# A nanobody against an MmcB-related DNA repair protein

The target was an MmcB-related DNA repair protein from Alphaproteobacteria, possibly a single domain of it. The site brought together loops, a strand and helices, mixing nonpolar surface with charged side chains. Every structure and outcome here was computed, with no measured affinity behind it.

Target sequence: MGYAPLAEVTLPNGRRADLMALGRKGDIIIVEVKSGLEDFRIDRKWPDYAPYCDGFYFAVAPYFPEGILPDEPGLIVADAFGGAVIREAPVAPLAPARRKALTLAFARLGAMRAAGVKADTL

Starting nanobody: QVQLVESGGGLVQVGGSLRLSCVVSGSTFDLGLMGWYRQAPGKRREMVADITIGGSADYAGSVKGRFTISRDNAKKTSYLQMNNVKPEDTGVYYCRLKDFDEYWGQGTQVTVSS

The predicted pose of the binder on its target:
């Protein structure tokens, strides 16, 4: 896939992204993992991730009932061996200044974790 | 550059209502967390309410049920509706925008009179 991931990233607005990933061309995606029906029943908070990515995905296990998900986000079906994109997220390109800020914050967080510093926040 | 301008402050009677507004100008950083803080004389600035771009709001316990925060993303504006105001609500109310950086307005005075 070519994406460099960070798990459990706290965004500037206080939301915690399950996965934030940076692509080789500078695109940024956020993935939120959903495991059960109650996880999606009243999930109206997913728009809060949009300012911090070019595309937003839900990731679900096989056999998850697809029809209860919002239609706009992307969809990944994943198991222990890997994932498949079922629906591509609409691309909402980050403004250039915003992309620069996010990329720097992502890189700093990644470097701190690689050095053994516990850090969660962009 | 980012600027935050509060308005709507003033004198209000106990039990009355007041609506504060905060307009953000100057950049796309208005996508961040919008909030209201207040500071009474001799006290530290405290959080009152904040709201995400998606509309998720949090409140200080002392104002929950009486104050409502909202935002109009197209107008880059946040609002604080203050109902059933009490003397302890008196203070300077500051608008805050938190994204990668933190920005504050100059403040607007709210005075609750008996």
């Amino acid at each position: 896939m070519g994406y460099a991931p960070l798990a459990e990233v706290t965004l500037p607005n206080g939301r915690r992204a399950d996965l934030m990933a940076l692509g080789r061309k500078g695109d940024i995606i956020i993935v939120e993992v959903k495991s059960g029906l109650e996880d999606f029943r009243i999930d109206r908070k997913w728009p809060d991730y949009a300012p911090y990515c070019d595309g937003f995905y839900f990731a679900v296990a096989p056999y998850f009932p697809e029809g209860i998900l919002p239609d706009e986000p992307g969809l990944i079906v994943a198991d222990a061996f890997g994932g498949a994109v079922i629906r591509e997220a609409p691309v909402a390109p980050l403004a250039p200044a915003r992309r620069k800020a996010l990329t720097l914050a992502f890189a700093r967080l990644g470097a701190m974790r690689a050095a053994g510093v516990k850090a969660d926040t962009l | 550059q980012v600027q935050l301008v509060e308005s709507g402050g003033g004198l209000v009677q106990v039990g009355g209502s007041l609506r504060l507004s905060c307009v953000v100008s100057g950049s796309t950083f208005d996508l961040g967390l919008m909030g209201w803080y207040r500071q009474a004389p001799g006290k530290r600035r405290e959080m009152v309410a904040d709201i995400t771009i998606g509309g998720s709001a949090d409140y200080a316990g002392s104002v929950k049920g009486r104050f409502t925060i909202s935002r109009d993303n197209a107008k880059k504006t946040s609002y604080l509706q203050m109902n059933n105001v009490k003397p302890e609500d008196t203070g300077v109310y500051y608008c805050r925008l938190k994204d990668f950086d933190e920005y504050w307005g100059q403040g607007t005075q709210v005075t609750v009179s008996s």

Numbering ran sequentially along each chain, without an antibody scheme. At the start, the nanobody's CDR1 loop touched target N13, P51 and R98, while CDR2 reached target R15, D48 and P51. CDR3 met target P12, Y52, R98, A101 and L102. All replacements were in the nanobody, and each variant was built on and compared with the best design so far, the template.

## The loops facing target P51, Y52 and R98

We began with I53F+D99N. In CDR2, I53 rested against target P51; in CDR3, D99 formed a hydrogen bond to target Y52 and a salt bridge to target R98. The pair was predicted to destabilize the complex severely, and no reliable binding pose emerged. Either the added bulk or the lost charge could have been responsible.

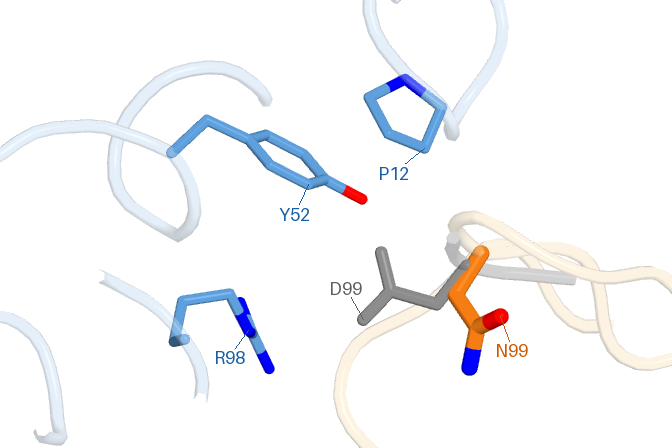
D99N beside target P12, Y52 and R98, with the old side chain gray, the new one orange and target residues blue. Each close-up shows one of several predicted models, with close polar atoms joined by dashes; some don't hold up in repeat predictions, and the text doesn't count them.

T28G+L31Y altered CDR1, where T28 grazed target R98 and L31 lay against target P51 and R98. The variant was essentially level by the score, so the template stayed. G28 had no lasting contact, and Y31 kept leucine's partners, suggesting room for a ring. Nanobody F100 traded target Y52 for A105 and L122.

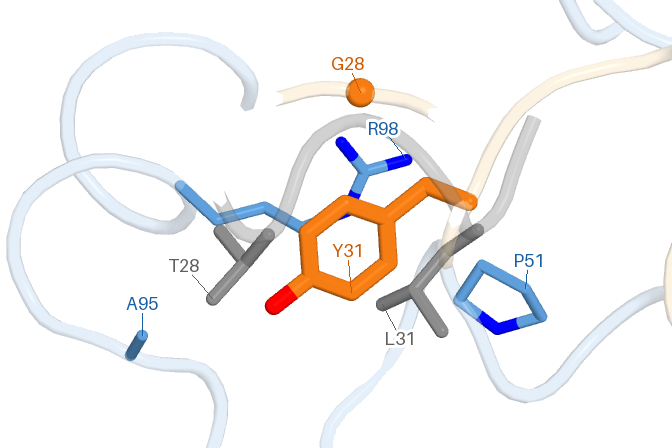
T28G+L31Y near target P51, A95 and R98.

Next came G54Y+D99N, changing the CDR2 glycine whose backbone hydrogen-bonded to target D48, along with the aspartate linking target Y52 and R98. This was computed to be highly unfavorable, with no dependable pose. Tyrosine might have crowded the surface, but the two failed variants shared D99N, which cast suspicion on the lost charge.

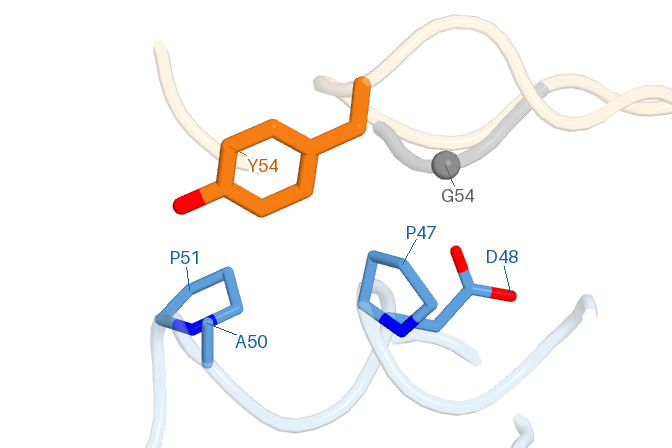
G54Y near target P47, D48, A50 and P51.

In G32A+F100N, the CDR1 glycine had only brushed target Y52, whereas F100 in CDR3 nestled among target P12, Y52, R98, A101 and L102. The variant underperformed badly in silico and could not be placed with confidence. A small polar amide probably suited that largely nonpolar patch poorly, although G32A could have contributed.

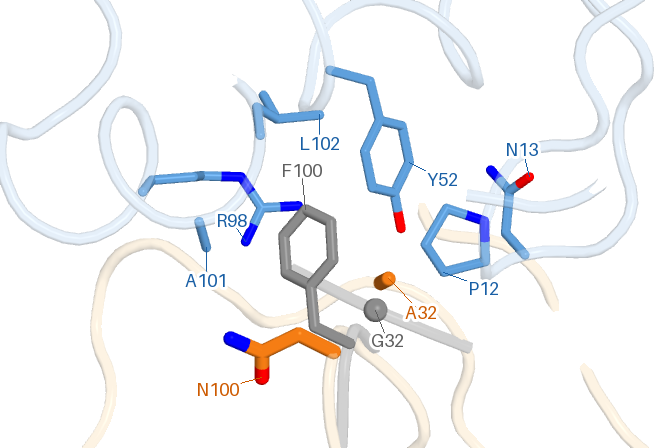
G32A+F100N laid onto the earlier design's pose, with target P12, N13, Y52, R98, A101 and L102.

L33P replaced the CDR1 leucine that leaned on target N13. It was predicted to impair binding greatly, leaving no trustworthy pose. Proline restricts the backbone and lacks an amide hydrogen, so it may have distorted the loop's base while removing leucine's packing.

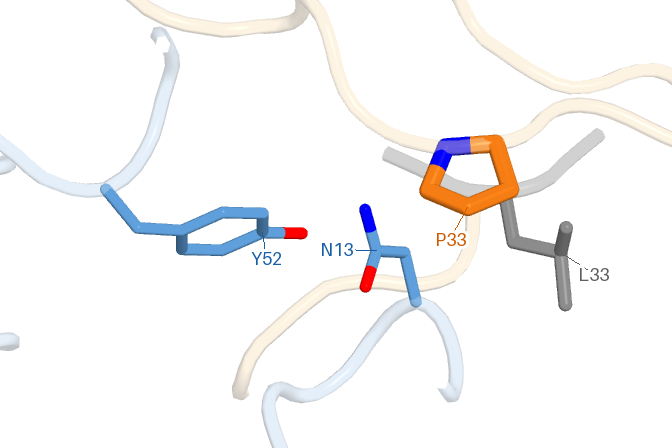
L33P beside target N13 and Y52.

D99L+F100M changed both the aspartate bonded to target Y52 and R98 and the ring seated beside target P12 and L102. The pair was far inferior by the score, and its placement was uncertain. Both new side chains were hydrophobic, but neither supplied a charge or a flat ring; which loss mattered more was unresolved.

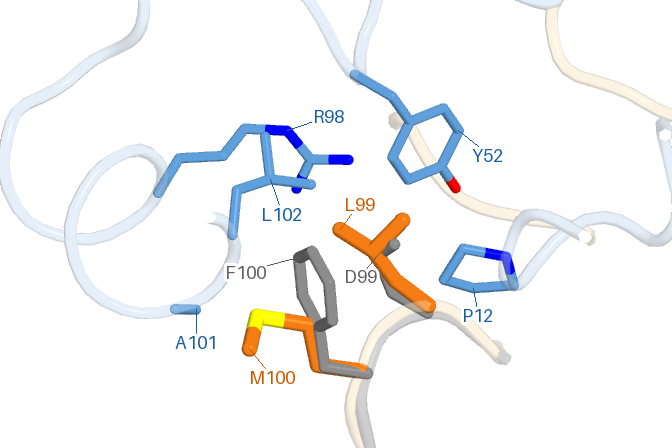
D99L+F100M laid onto the earlier design's pose, with target P12, Y52, R98, A101 and L102.

## CDR2 and the flanks of the site

S56N changed a CDR2 serine that hydrogen-bonded to target R15. This replacement was predicted to stabilize the complex and entered the template. N56 bonded to target D48 instead, plausibly because its longer side chain brought an amide donor within reach of the carboxylate.

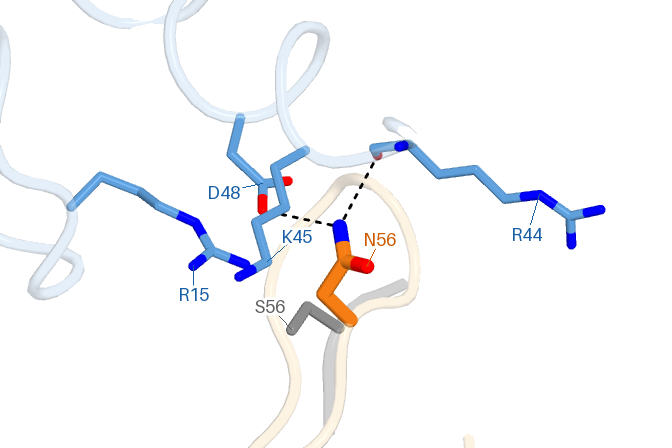
S56N among target R15, R44, K45 and D48.

L31W+D99Y put aromatic rings in place of the leucine against target P51 and R98 and the aspartate joining target Y52 and R98. The computed effect was strongly unfavorable, and no convincing pose remained. Since tyrosine had been tolerated at position 31, the lost charge at 99 was the likelier cause, though tryptophan might have been too large.

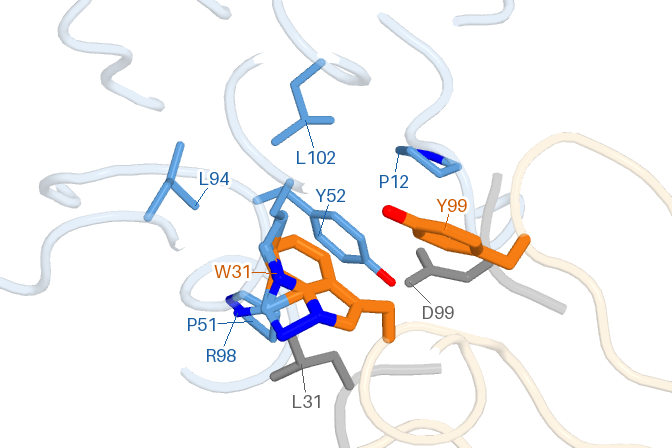
L31W+D99Y near target P12, P51, Y52, L94, R98 and L102.

F29D+G54A paired a CDR1 phenylalanine that had no stable target contact with the glycine whose backbone bonded to target D48. The variant outperformed the template in silico, and both replacements were kept. D29 formed a salt bridge with target R98, while A54 gave up the backbone bond and packed against target P47. Nanobody N56 gained packing against target D48, and I53 loosened from target P51. A second acid for the arginine and a methyl for the proline both made chemical sense, but their contributions could not be separated.

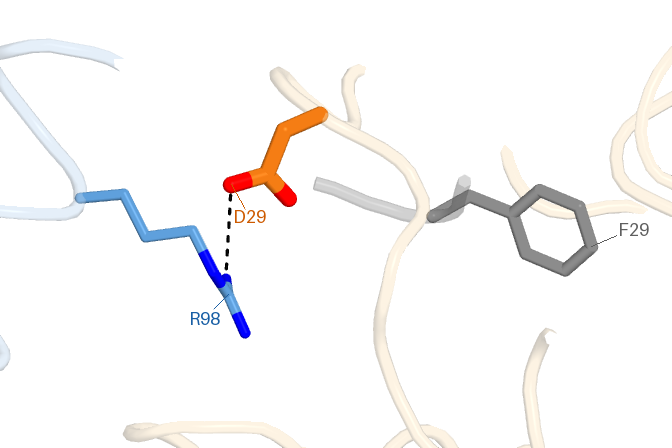
F29D beside target R98, with the old binder laid onto the new pose.

## CDR3 and the neighboring loops

D99N was then tried alone, at the residue bonded to target Y52 and R98. It was predicted to destabilize the complex drastically, without a credible pose. Asparagine nearly matches aspartate in shape and can still hydrogen-bond, so the negative charge appeared essential, even with nanobody D29 available to target R98. This replacement could by itself have explained both earlier failures containing it.

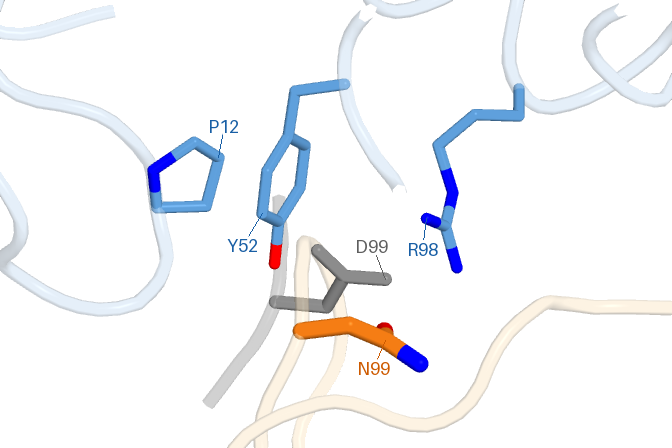
D99N near target P12, Y52 and R98.

G32L+I53F enlarged two residues at the margin: G32 now had no persistent contact, and I53 only skimmed target P51. The variant was inferior by the score. Neither new side chain settled on the target, and nanobody F100 lost target Y52 and R98. The extra bulk may have shifted the loops without adding useful packing.

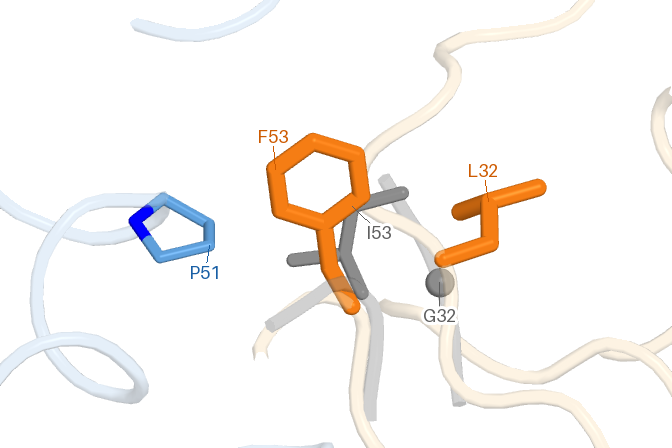
G32L+I53F with target P51.

With D99L, leucine took the place of the acid that engaged target Y52 and R98. Predicted binding was severely impaired, and the pose became unreliable. Leucine's side chain could form neither polar interaction, and nonpolar contact apparently offered no substitute.

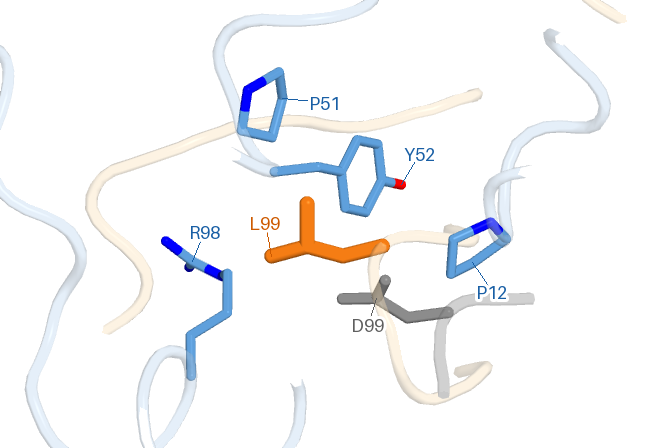
D99L near target P12, P51, Y52 and R98.

F100W enlarged the ring surrounded by target P12, Y52, R98, A101 and L102. It underperformed in silico. Tryptophan retained most of those neighbors and reached target A105, but lost target R98. The patch seemed to accept another aromatic while fitting the smaller ring better.

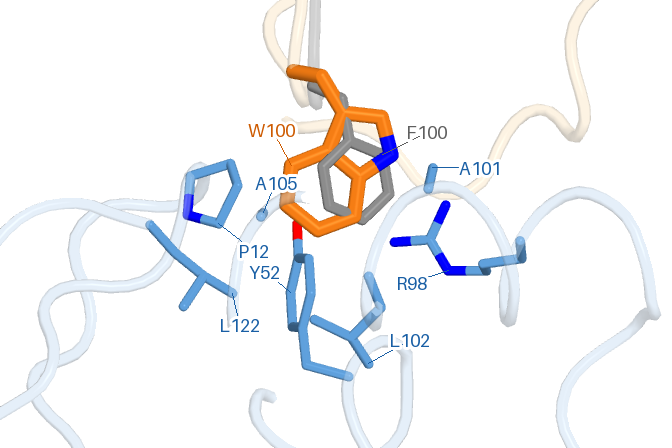
F100W among target P12, Y52, R98, A101, L102, A105 and L122.

D99Q offered a longer amide where aspartate bonded to target Y52 and R98. This was computed to be very unfavorable, with no well-defined pose. Extra reach evidently could not make up for the missing charge, a loss common to every replacement tried here.

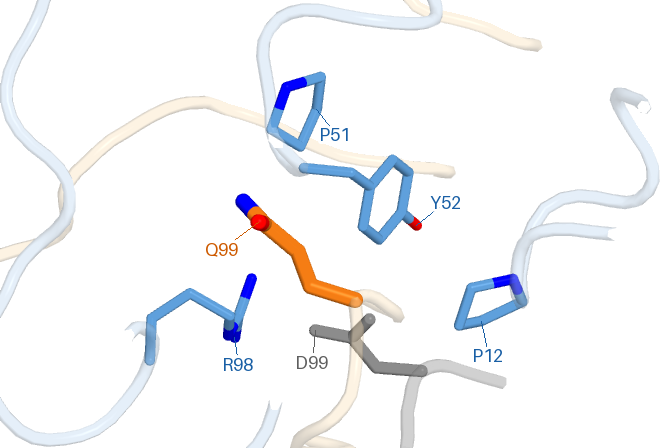
D99Q near target P12, P51, Y52 and R98.

## The edge around target N13, R15 and K45

I53V+D58E made two conservative changes in CDR2, where I53 lightly touched target P51 and D58 by now formed a salt bridge with target R15. The pair was predicted to improve binding and became the template. V53 remained marginal, while E58 bridged to both target R15 and K45. Glutamate's extra methylene offered the likeliest explanation, although neither replacement was tested alone.

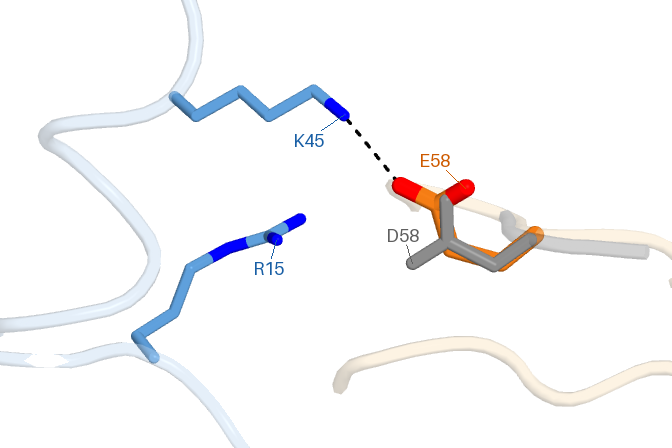
D58E beside target R15 and K45.

L31S+N56M changed the leucine against target P51 and R98 and the asparagine that bonded to and packed against target D48. The variant proved far inferior by the score. S31 kept only target P51, and M56 left target D48 to lie against target R15 and K45. Nanobody E58 lost its bridge to that lysine, and a new backbone bond from A54 to target D48 did not compensate. Reduced packing at 31 and a nonpolar chain among charges at 56 could both have hurt.

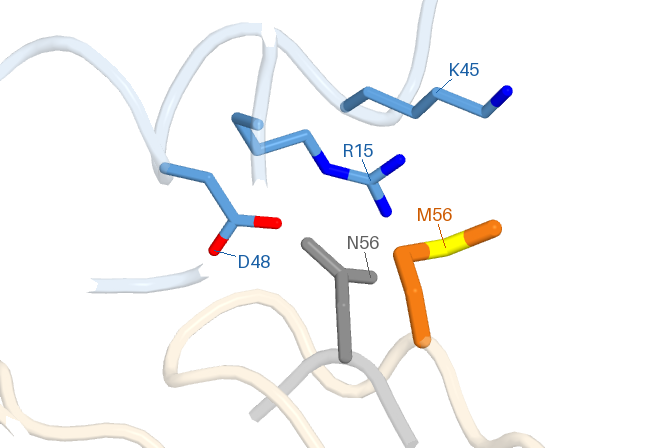
N56M among target R15, K45 and D48.

L33R put a long, positively charged side chain where leucine rested on target N13. It was predicted to destabilize the complex substantially. R33 still packed there and even hydrogen-bonded to that residue's backbone, but nanobody E58 lost target K45 and F100 lost target R98. Accommodating arginine may have shifted the binder, so that a local gain cost contacts on both sides.

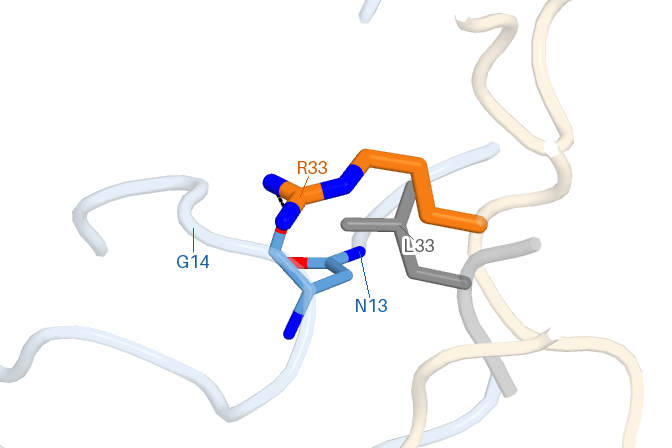
L33R beside target N13 and G14.

## The whole interface

The best design was the I53V+D58E variant, carrying F29D+I53V+G54A+S56N+D58E relative to the start. It far outperformed the starting nanobody in silico, and its interface was predicted with confidence.

Final nanobody: QVQLVESGGGLVQVGGSLRLSCVVSGSTDDLGLMGWYRQAPGKRREMVADITVAGNAEYAGSVKGRFTISRDNAKKTSYLQMNNVKPEDTGVYYCRLKDFDEYWGQGTQVTVSS

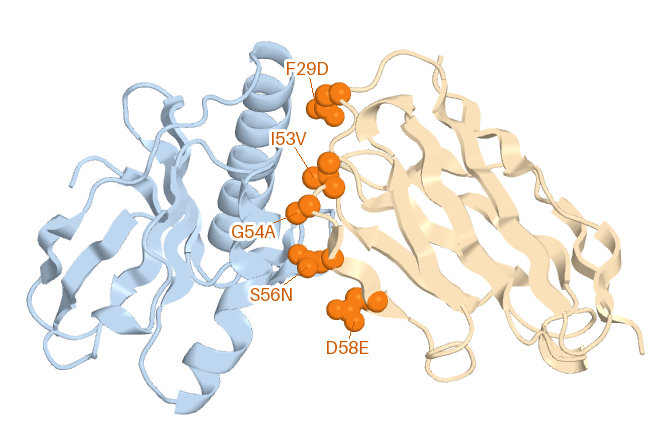
The final complex, with the target pale blue, the binder pale orange and side chains that differ from the start as orange spheres.

The predictions favored a core in CDR3: aspartate at 99 for target Y52 and R98, and phenylalanine at 100 for the patch lined by target P12, Y52, R98, A101, L102 and A105. In CDR1, they favored leucine at 33 against target N13 and a sizable side chain at 31, leucine or tyrosine, against target P51 and R98. In CDR2, target D48 was served by the untested T52 and by asparagine at 56.

Around that core, the favored designs had acids at 29, facing target R98, and at 58, reaching target R15 and K45, with a small alanine at 54 against target P47. Each of these arrived as part of a pair, so their individual value was less certain. The predictions argued against neutralizing position 99, enlarging the ring at 100, putting proline or arginine at 33, and adding bulk at 32 and 53 together.